Engineer: The target is D-aminoacyl-tRNA deacylase from Phycisphaerae: MICIVQRVLEAHVSVGHEVVGRIGSGLVVLAAVQRRDTEADITWTAGKLTTLRIFPSADGQKNFDRDVKEIGGGILLVSNFTVAAATAKGRRPSLDNAADPAAGRVMFDKLLAAVAATGIPTATGRFGADMAVHLVNDGPVTMIVESPIRATAQET

The starting binder, an 86-residue miniprotein, is: MLTMREVLREVLGLDVPFTLEALTAEAKQEPNIAYDDNGNVSAAAFQFENGSIFAFFYDEDGEAYAFVRRADEDEPTSYKARLDDD

Predicted starting complex, target first:
């Protein structure tokens, strides 16, 4: 699974003229389910998003000291399959690595459930809709979060 | 395998049926609800007055899973659960 993670002062998602999800301070997550993704990729991603220390200390003296829960922030999860695009060859992006829409929805719903279960205020867009994402990036701070390829699931 | 009702009762100490109506009525705030293309609930998350959290989703085969966190825990736990007939 691959996500673009942005630290925000505020964000919301609209479909047409309707706001379907909103947060204050926290993270916007543009999430792409890849064809290779399993439940382990989703579990790992939920853990990373909720524990990633990219917020400053309370006194502002340390950079990247606190996670989103520690600041009382929210997470806005937005399905964005084009984040999985391969762009290295030619002028046309390849989407061969993106999951099919039905499988992508199931895995995205798992991510939403896993993140919300941590107690962090969680909002989402509308899967498969044309969405307008409004955000104020705080920094800017933008990170790529990609789940590792797991070759050794039986070792644990 | 526990049912969703048994997960709510035995893990979270909540005597609540596994229905959207009952879970919403028990919830501290408005739940997060996702829908599939047929308009059925595909995932939801509920936070309760006792500080516990119950979230669920369905896999591609329609099997139900819960992510739950007790009020005294820092990390959620995943359960595969059976659906009741009501």
């Amino acid at each position: 699974m691959i996500c673009i993670v942005q630290r925000v002062l505020e964000a919301h998602v609209s479909v047409g003229h309707e706001v379907v999800g909103r947060i204050g301070s926290g993270l916007v997550v543009l999430a792409a389910v890849q064809r290779r993704d399993t439940e382990a990729d989703i579990t790992w991603t939920a853990g990373k998003l909720t524990t990633l220390r990219i917020f400053p200390s309370a006194d502002g003296q340390k950079n990247f000291d606190r996670d989103v829960k520690e600041i009382g922030g929210g997470i806005l999860l937005v399905s964005n399959f084009t984040v999985a695009a391969a762009t290295a060859k030619g002028r046309r992006p390849s989407l061969d690595n993106a999951a099919d829409p039905a499988a992508g929805r199931v895995m995205f719903d798992k991510l939403l459930a896993a993140v919300a279960a941590t107690g962090i205020p969680t909002a989402t867009g509308r899967f498969g809709a044309d969405m307008a994402v409004h955000l104020v990036n705080d920094g800017p701070v933008t990170m790529i979060v990609e789940s590792p390829i797991r070759a050794t699931a039986q070792e644990t | 395998m526990l049912t969703m009702r048994e997960v709510l009762r035995e893990v979270l100490g909540l005597d609540v049926p596994f229905t959207l109506e009952a879970l919403t009525a028990e919830a501290k705030q408005e739940p997060n609800i996702a829908y599939d293309d047929n308009g059925n609930v595909s995932a939801a998350a509920f936070q309760f007055e006792n500080g516990s959290i119950f979230a669920f989703f369905y896999d591609e085969d329609g099997e139900a899973y819960a992510f739950v966190r007790r009020a005294d825990e820092d990390e959620p736990t995943s359960y595969k659960a059976r659906l009741d007939d009501d």

Where is the site?

Analyst: It lies mainly along the target helix spanning A102 to T118, with the following loop and strand and nearby E39. Structures and outcomes are computed, with each effect judged by a prediction model's interface score and nothing measured in a lab. The starting binder, our initial baseline, has no reliable pose.

Engineer: What do the binder replacements F57->P and P76->M do together?

Analyst: The modelled interface deteriorates. Neither version docks convincingly, so contacts cannot explain it. Proline in the third strand may disturb the sheet, but its effect is inseparable from the loop replacement at 76.

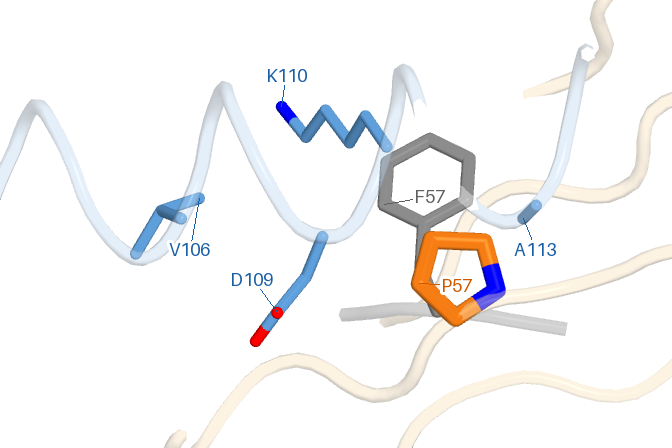
F57->P near target V106, D109, K110 and A113, with the old side chain gray, the new one orange and target residues blue. Each close-up shows one of several predicted models, with close polar atoms joined by dashes; the text follows the consensus of the predictions, so the two can differ.

Engineer: How about A34->S with A43->K?

Analyst: This mutant is inferior by the score. It puts polar side chains on the first and second strands, but with the pose still uncertain, there are no contacts to interpret. The baseline stays.

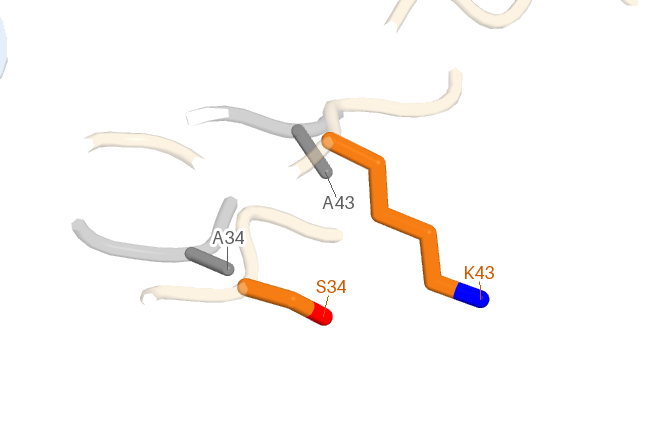
A43->K and A34->S, with the old binder laid onto the new pose and no target residue close enough to draw.

Engineer: And F57->Y alone?

Analyst: The modelled interface improves, making this the baseline. A credible pose appears, with binder Y57 resting against target D109, K110 and A113. Tyrosine keeps the aromatic ring and adds a hydroxyl, which plausibly suits a patch where charged groups border a small hydrophobic residue.

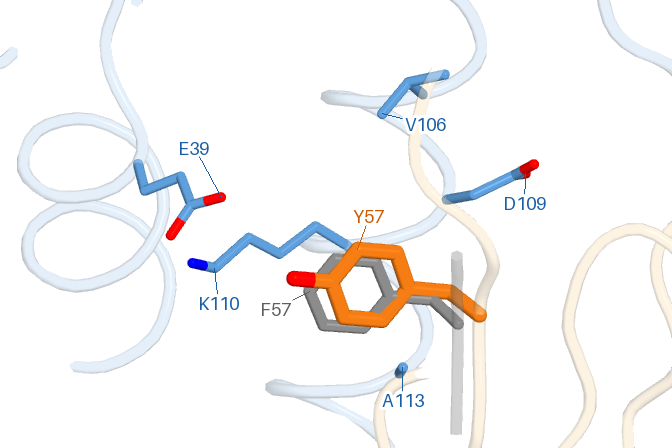
F57->Y with target E39, V106, D109, K110 and A113.

Engineer: What happens with A34->S and A55->G?

Analyst: The pair is predicted to destabilize the complex severely, and the pose becomes unreliable. In the baseline, binder A34 grazes target D109 and L112, while binder A55 sits against target A113. Glycine removes that methyl group and may loosen the strand, though serine could share the blame.

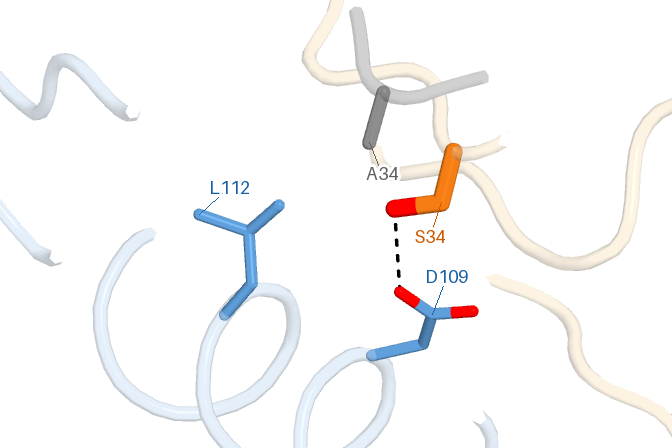
A34->S beside target D109 and L112.

Engineer: What about A45->M plus Y57->W?

Analyst: They are predicted to be very harmful. Binder A45 only brushes target A116, and Y57 lies against target D109, K110 and A113, but the mutant has no dependable pose. Both side chains grow, so either might crowd the helix.

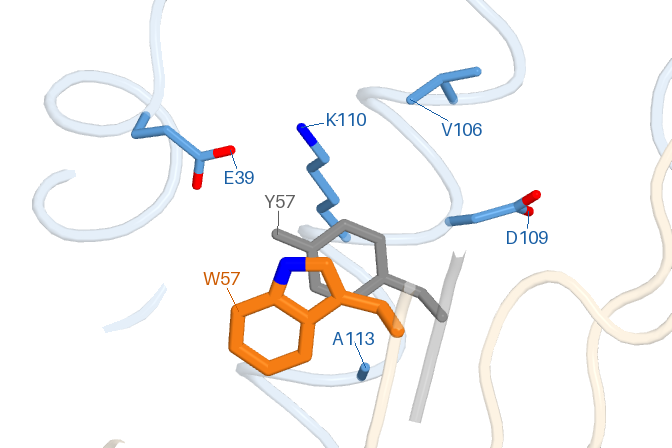
Y57->W among target E39, V106, D109, K110 and A113.

Engineer: How does Y57->E fare?

Analyst: It is expected to reduce affinity sharply, and the model can no longer place the binder with confidence. Glutamate could in principle pair with target K110, but it gives up the ring's packing and brings negative charge near target D109. Polarity alone appears insufficient here.

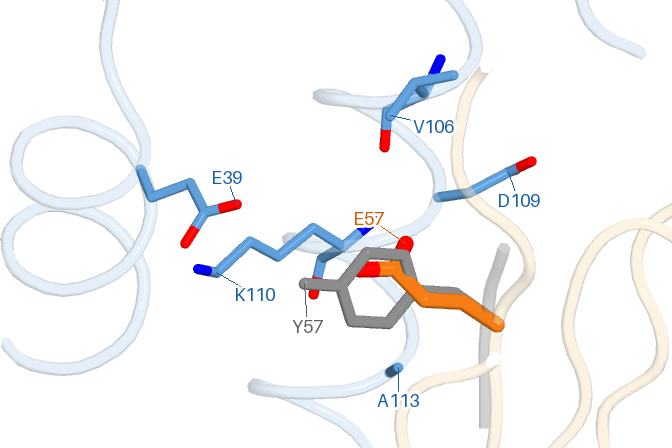
Y57->E laid onto the earlier design's pose, with target E39, V106, D109, K110 and A113.

Engineer: What does R69->K do?

Analyst: It is predicted to be harmless, with no gain, so arginine stays. On the fourth strand, binder R69 hydrogen-bonds to the backbone of target T118 but sits near a like charge, the target's own K69. Lysine has neither interaction and just skims target A117 and T118, so the loss and the relief may cancel.

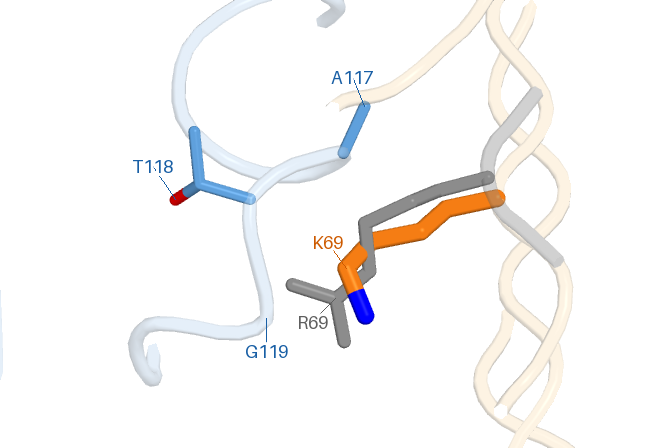
R69->K near target A117, T118 and G119.

Engineer: And S78->E, on the fifth strand?

Analyst: That is expected to enhance affinity greatly, and it joins Y57 in the baseline. Serine makes no consistent target contact, whereas the longer, negative glutamate forms a salt bridge with target K110, the likely source of the gain. Elsewhere, binder E60 picks up target A102, and Y57 loses its contact with target A113.

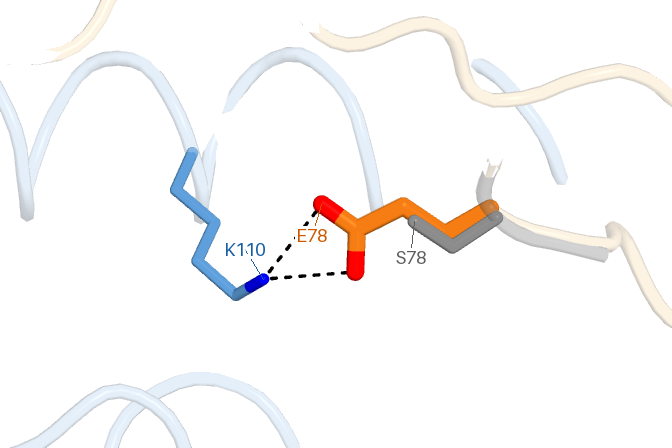
S78->E with target K110.

Engineer: What comes of N32->T together with E60->L?

Analyst: The mutant is superior by the score, and both replacements carry forward. Binder T32 keeps asparagine's hydrogen bond to the backbone of target T122 and adds packing against target L112. In a binder loop, L60 meets the same target residues as glutamate, A102, A103 and V106, and leucine should suit that nonpolar patch better. Neither replacement can be credited separately.

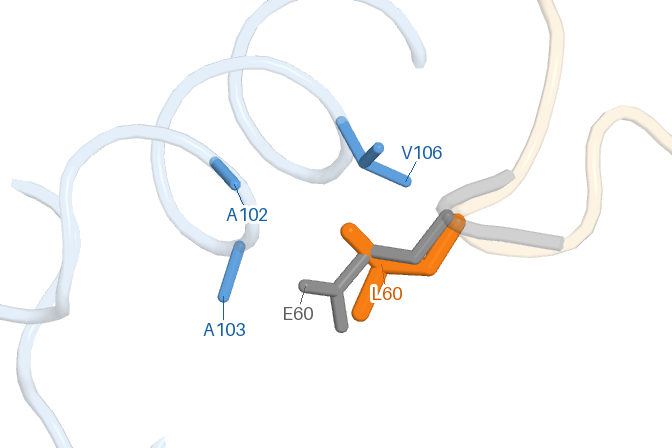
E60->L beside target A102, A103 and V106.

Engineer: How about Q47->R, on the second strand?

Analyst: The modelled interface is essentially unchanged, and the baseline stands. Glutamine hardly reaches target G119, while arginine lies against it and hydrogen-bonds to its backbone. An added contact need not help, perhaps because a bond at the rim competes with water.

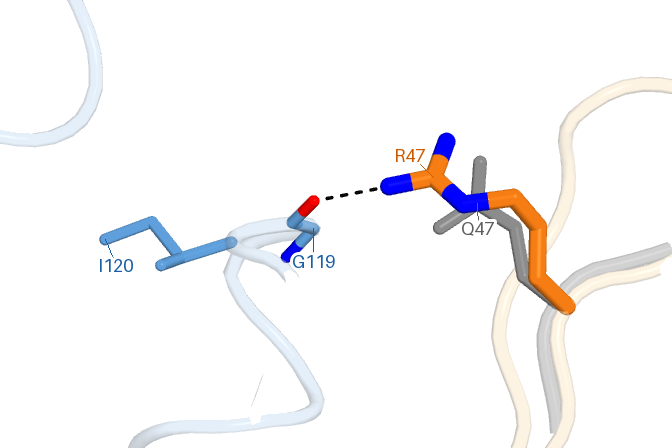
Q47->R near target G119 and I120.

Engineer: What if Y65->R accompanies R69->K?

Analyst: The combination is predicted to be neutral and is not kept. Binder Y65 has no persistent target contact, while R65 forms a salt bridge with target E39 but approaches the positive target K110. Binder K69 trades the backbone hydrogen bond to target T118 for packing on that residue, and L60 loses target A102. These gains and losses may balance.

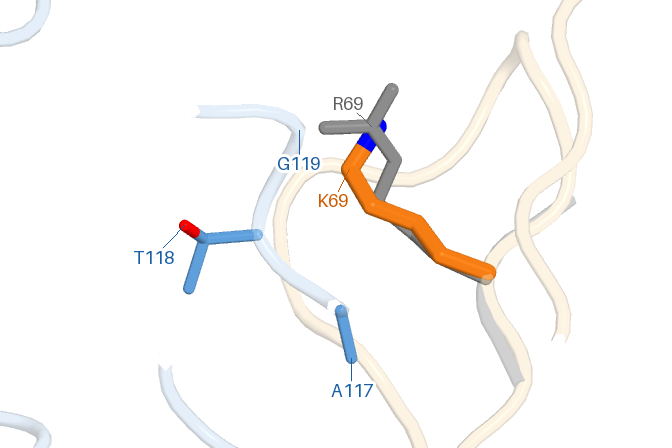
R69->K with target A117, T118 and G119.

Engineer: And T32->S with R69->F?

Analyst: The modelled interface deteriorates badly. Binder S32 still bonds to the backbone of target T122 but, lacking threonine's methyl, no longer packs against target L112. Binder F69 loses the bond to target T118 and only grazes target A117. Lysine gives up that bond without penalty, so the lost packing at 32 or the uncharged ring at 69 seems a likelier cause.

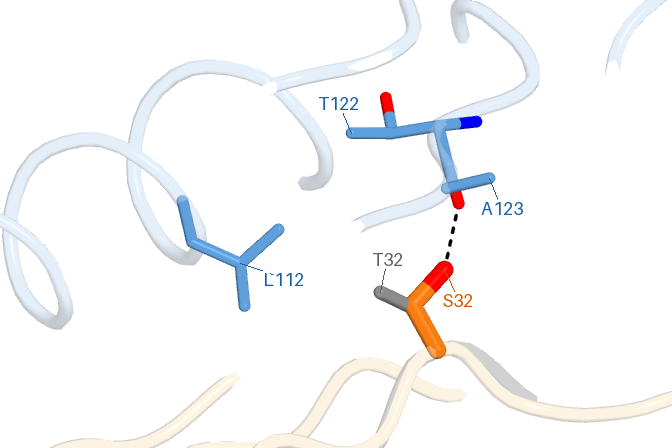
T32->S beside target L112, T122 and A123.

Engineer: What do T19->N and I53->T do?

Analyst: They leave the design about level by the score, so the baseline is retained. Binder loop position 19 makes no lasting target contact either way. On the third strand, threonine leans on target A117 as isoleucine does, suggesting that a smaller branched side chain suffices. Binder Y57 also regains target A113, and R69 packs against target T118.

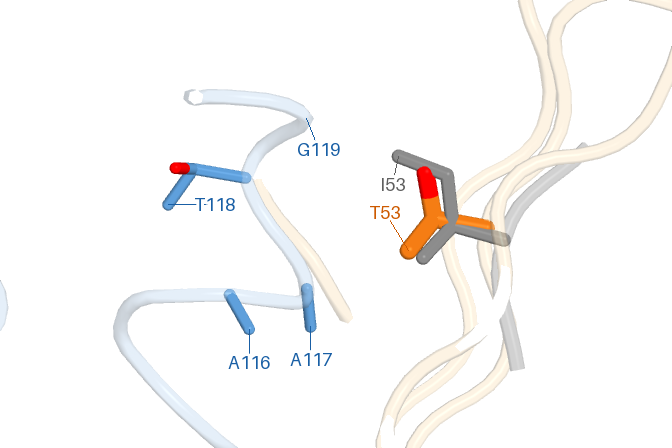
I53->T near target A116, A117, T118 and G119.

Engineer: What about T32->Y with Y57->W?

Analyst: This mutant is predicted to destabilize the complex greatly, leaving no trustworthy pose. In the baseline, T32 engages target L112 and T122, while Y57 packs against target D109 and K110 and hydrogen-bonds to the latter. Tryptophan lacks the hydroxyl, and tyrosine may be too large at 32. Both mutants with W57 fare poorly, but each carries a second replacement, so its share is uncertain.

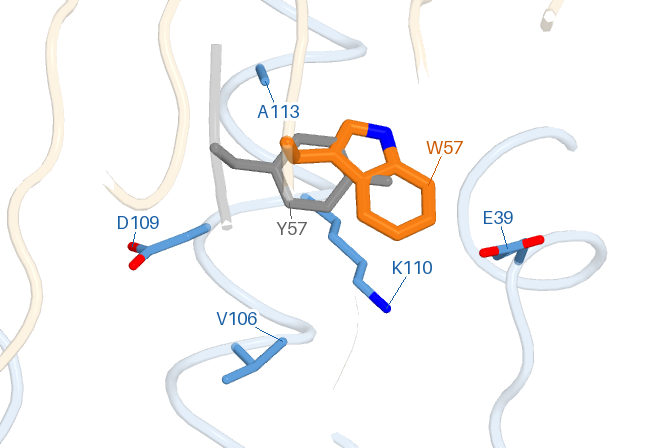
Y57->W with target E39, V106, D109, K110 and A113.

Engineer: How does L14->I combine with Q47->R?

Analyst: The pair is expected to leave affinity about where it is, and neither is adopted. Binder loop position 14 has no steady contact with the target as leucine or isoleucine. R47 again turns a glancing contact with target G119 into packing and a backbone hydrogen bond, again without evident benefit.

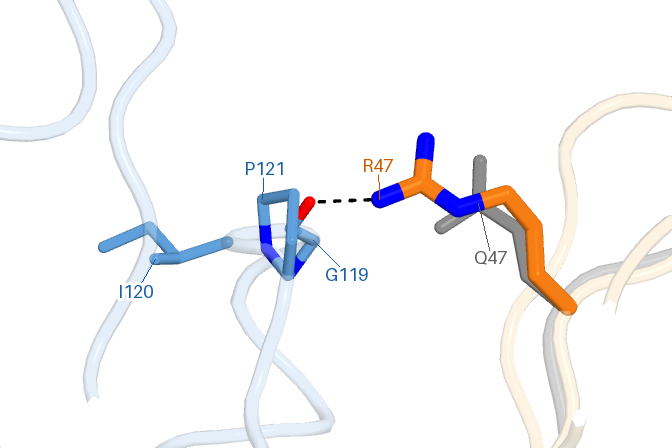
Q47->R beside target G119, I120 and P121.

Engineer: And E78->D?

Analyst: It is predicted to be strongly harmful. Aspartate keeps the charge but is one methylene shorter, and the salt bridge to target K110 disappears. Binder Y57 also loses its hydrogen bond to that lysine, though it regains target A113. As with serine, the side chain seems too short, so reach appears to matter alongside charge.

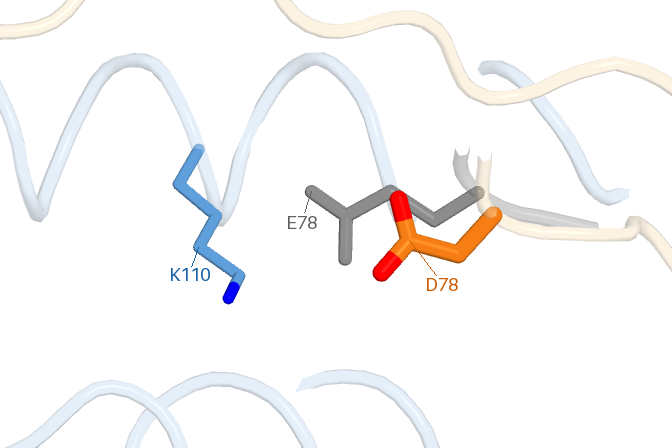
E78->D with target K110.

Engineer: Which design is best overall?

Analyst: The baseline carrying N32->T, F57->Y, E60->L and S78->E is far superior to the start by the score, and its interface is confidently predicted. Its sequence is: MLTMREVLREVLGLDVPFTLEALTAEAKQEPTIAYDDNGNVSAAAFQFENGSIFAFYYDLDGEAYAFVRRADEDEPTEYKARLDDD

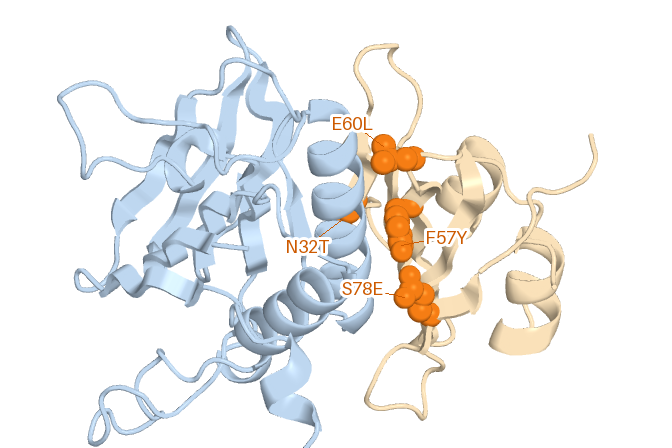
The whole final complex, with the target pale blue, the binder pale orange and side chains that differ from the start as orange spheres.

Engineer: What does this target want from a binder?

Analyst: The predictions favor a sheet laid along the target helix, with target K110 held by a glutamate at binder 78 and a tyrosine at binder 57. They also favor threonine at 32, reaching target L112 and T122, and leucine at 60, over target A102, A103 and V106, though those two are supported as a pair.

Nonpolar side chains cover the helix's alanines: binder A55 meets target A113, I53 and P76 meet target A117, and F67 spans target K110, A113, A114 and A117. Binder Y35, D36 and D37 engage target R105 through a backbone hydrogen bond, packing and a salt bridge, respectively, while binder S42 and A43 meet target D109. Several of these are never varied, so their importance is inferred from the pose. Near target T118, binder 69 accepts arginine or lysine.

The predictions argue against a short side chain at 78 or glutamate at 57. Less certainly, since they come from paired replacements, they disfavor proline or tryptophan at 57, glycine at 55, serine at 34, serine or tyrosine at 32, and phenylalanine at 69. Extra polar contacts at the rim, from 47 or 65, bring no predicted advantage.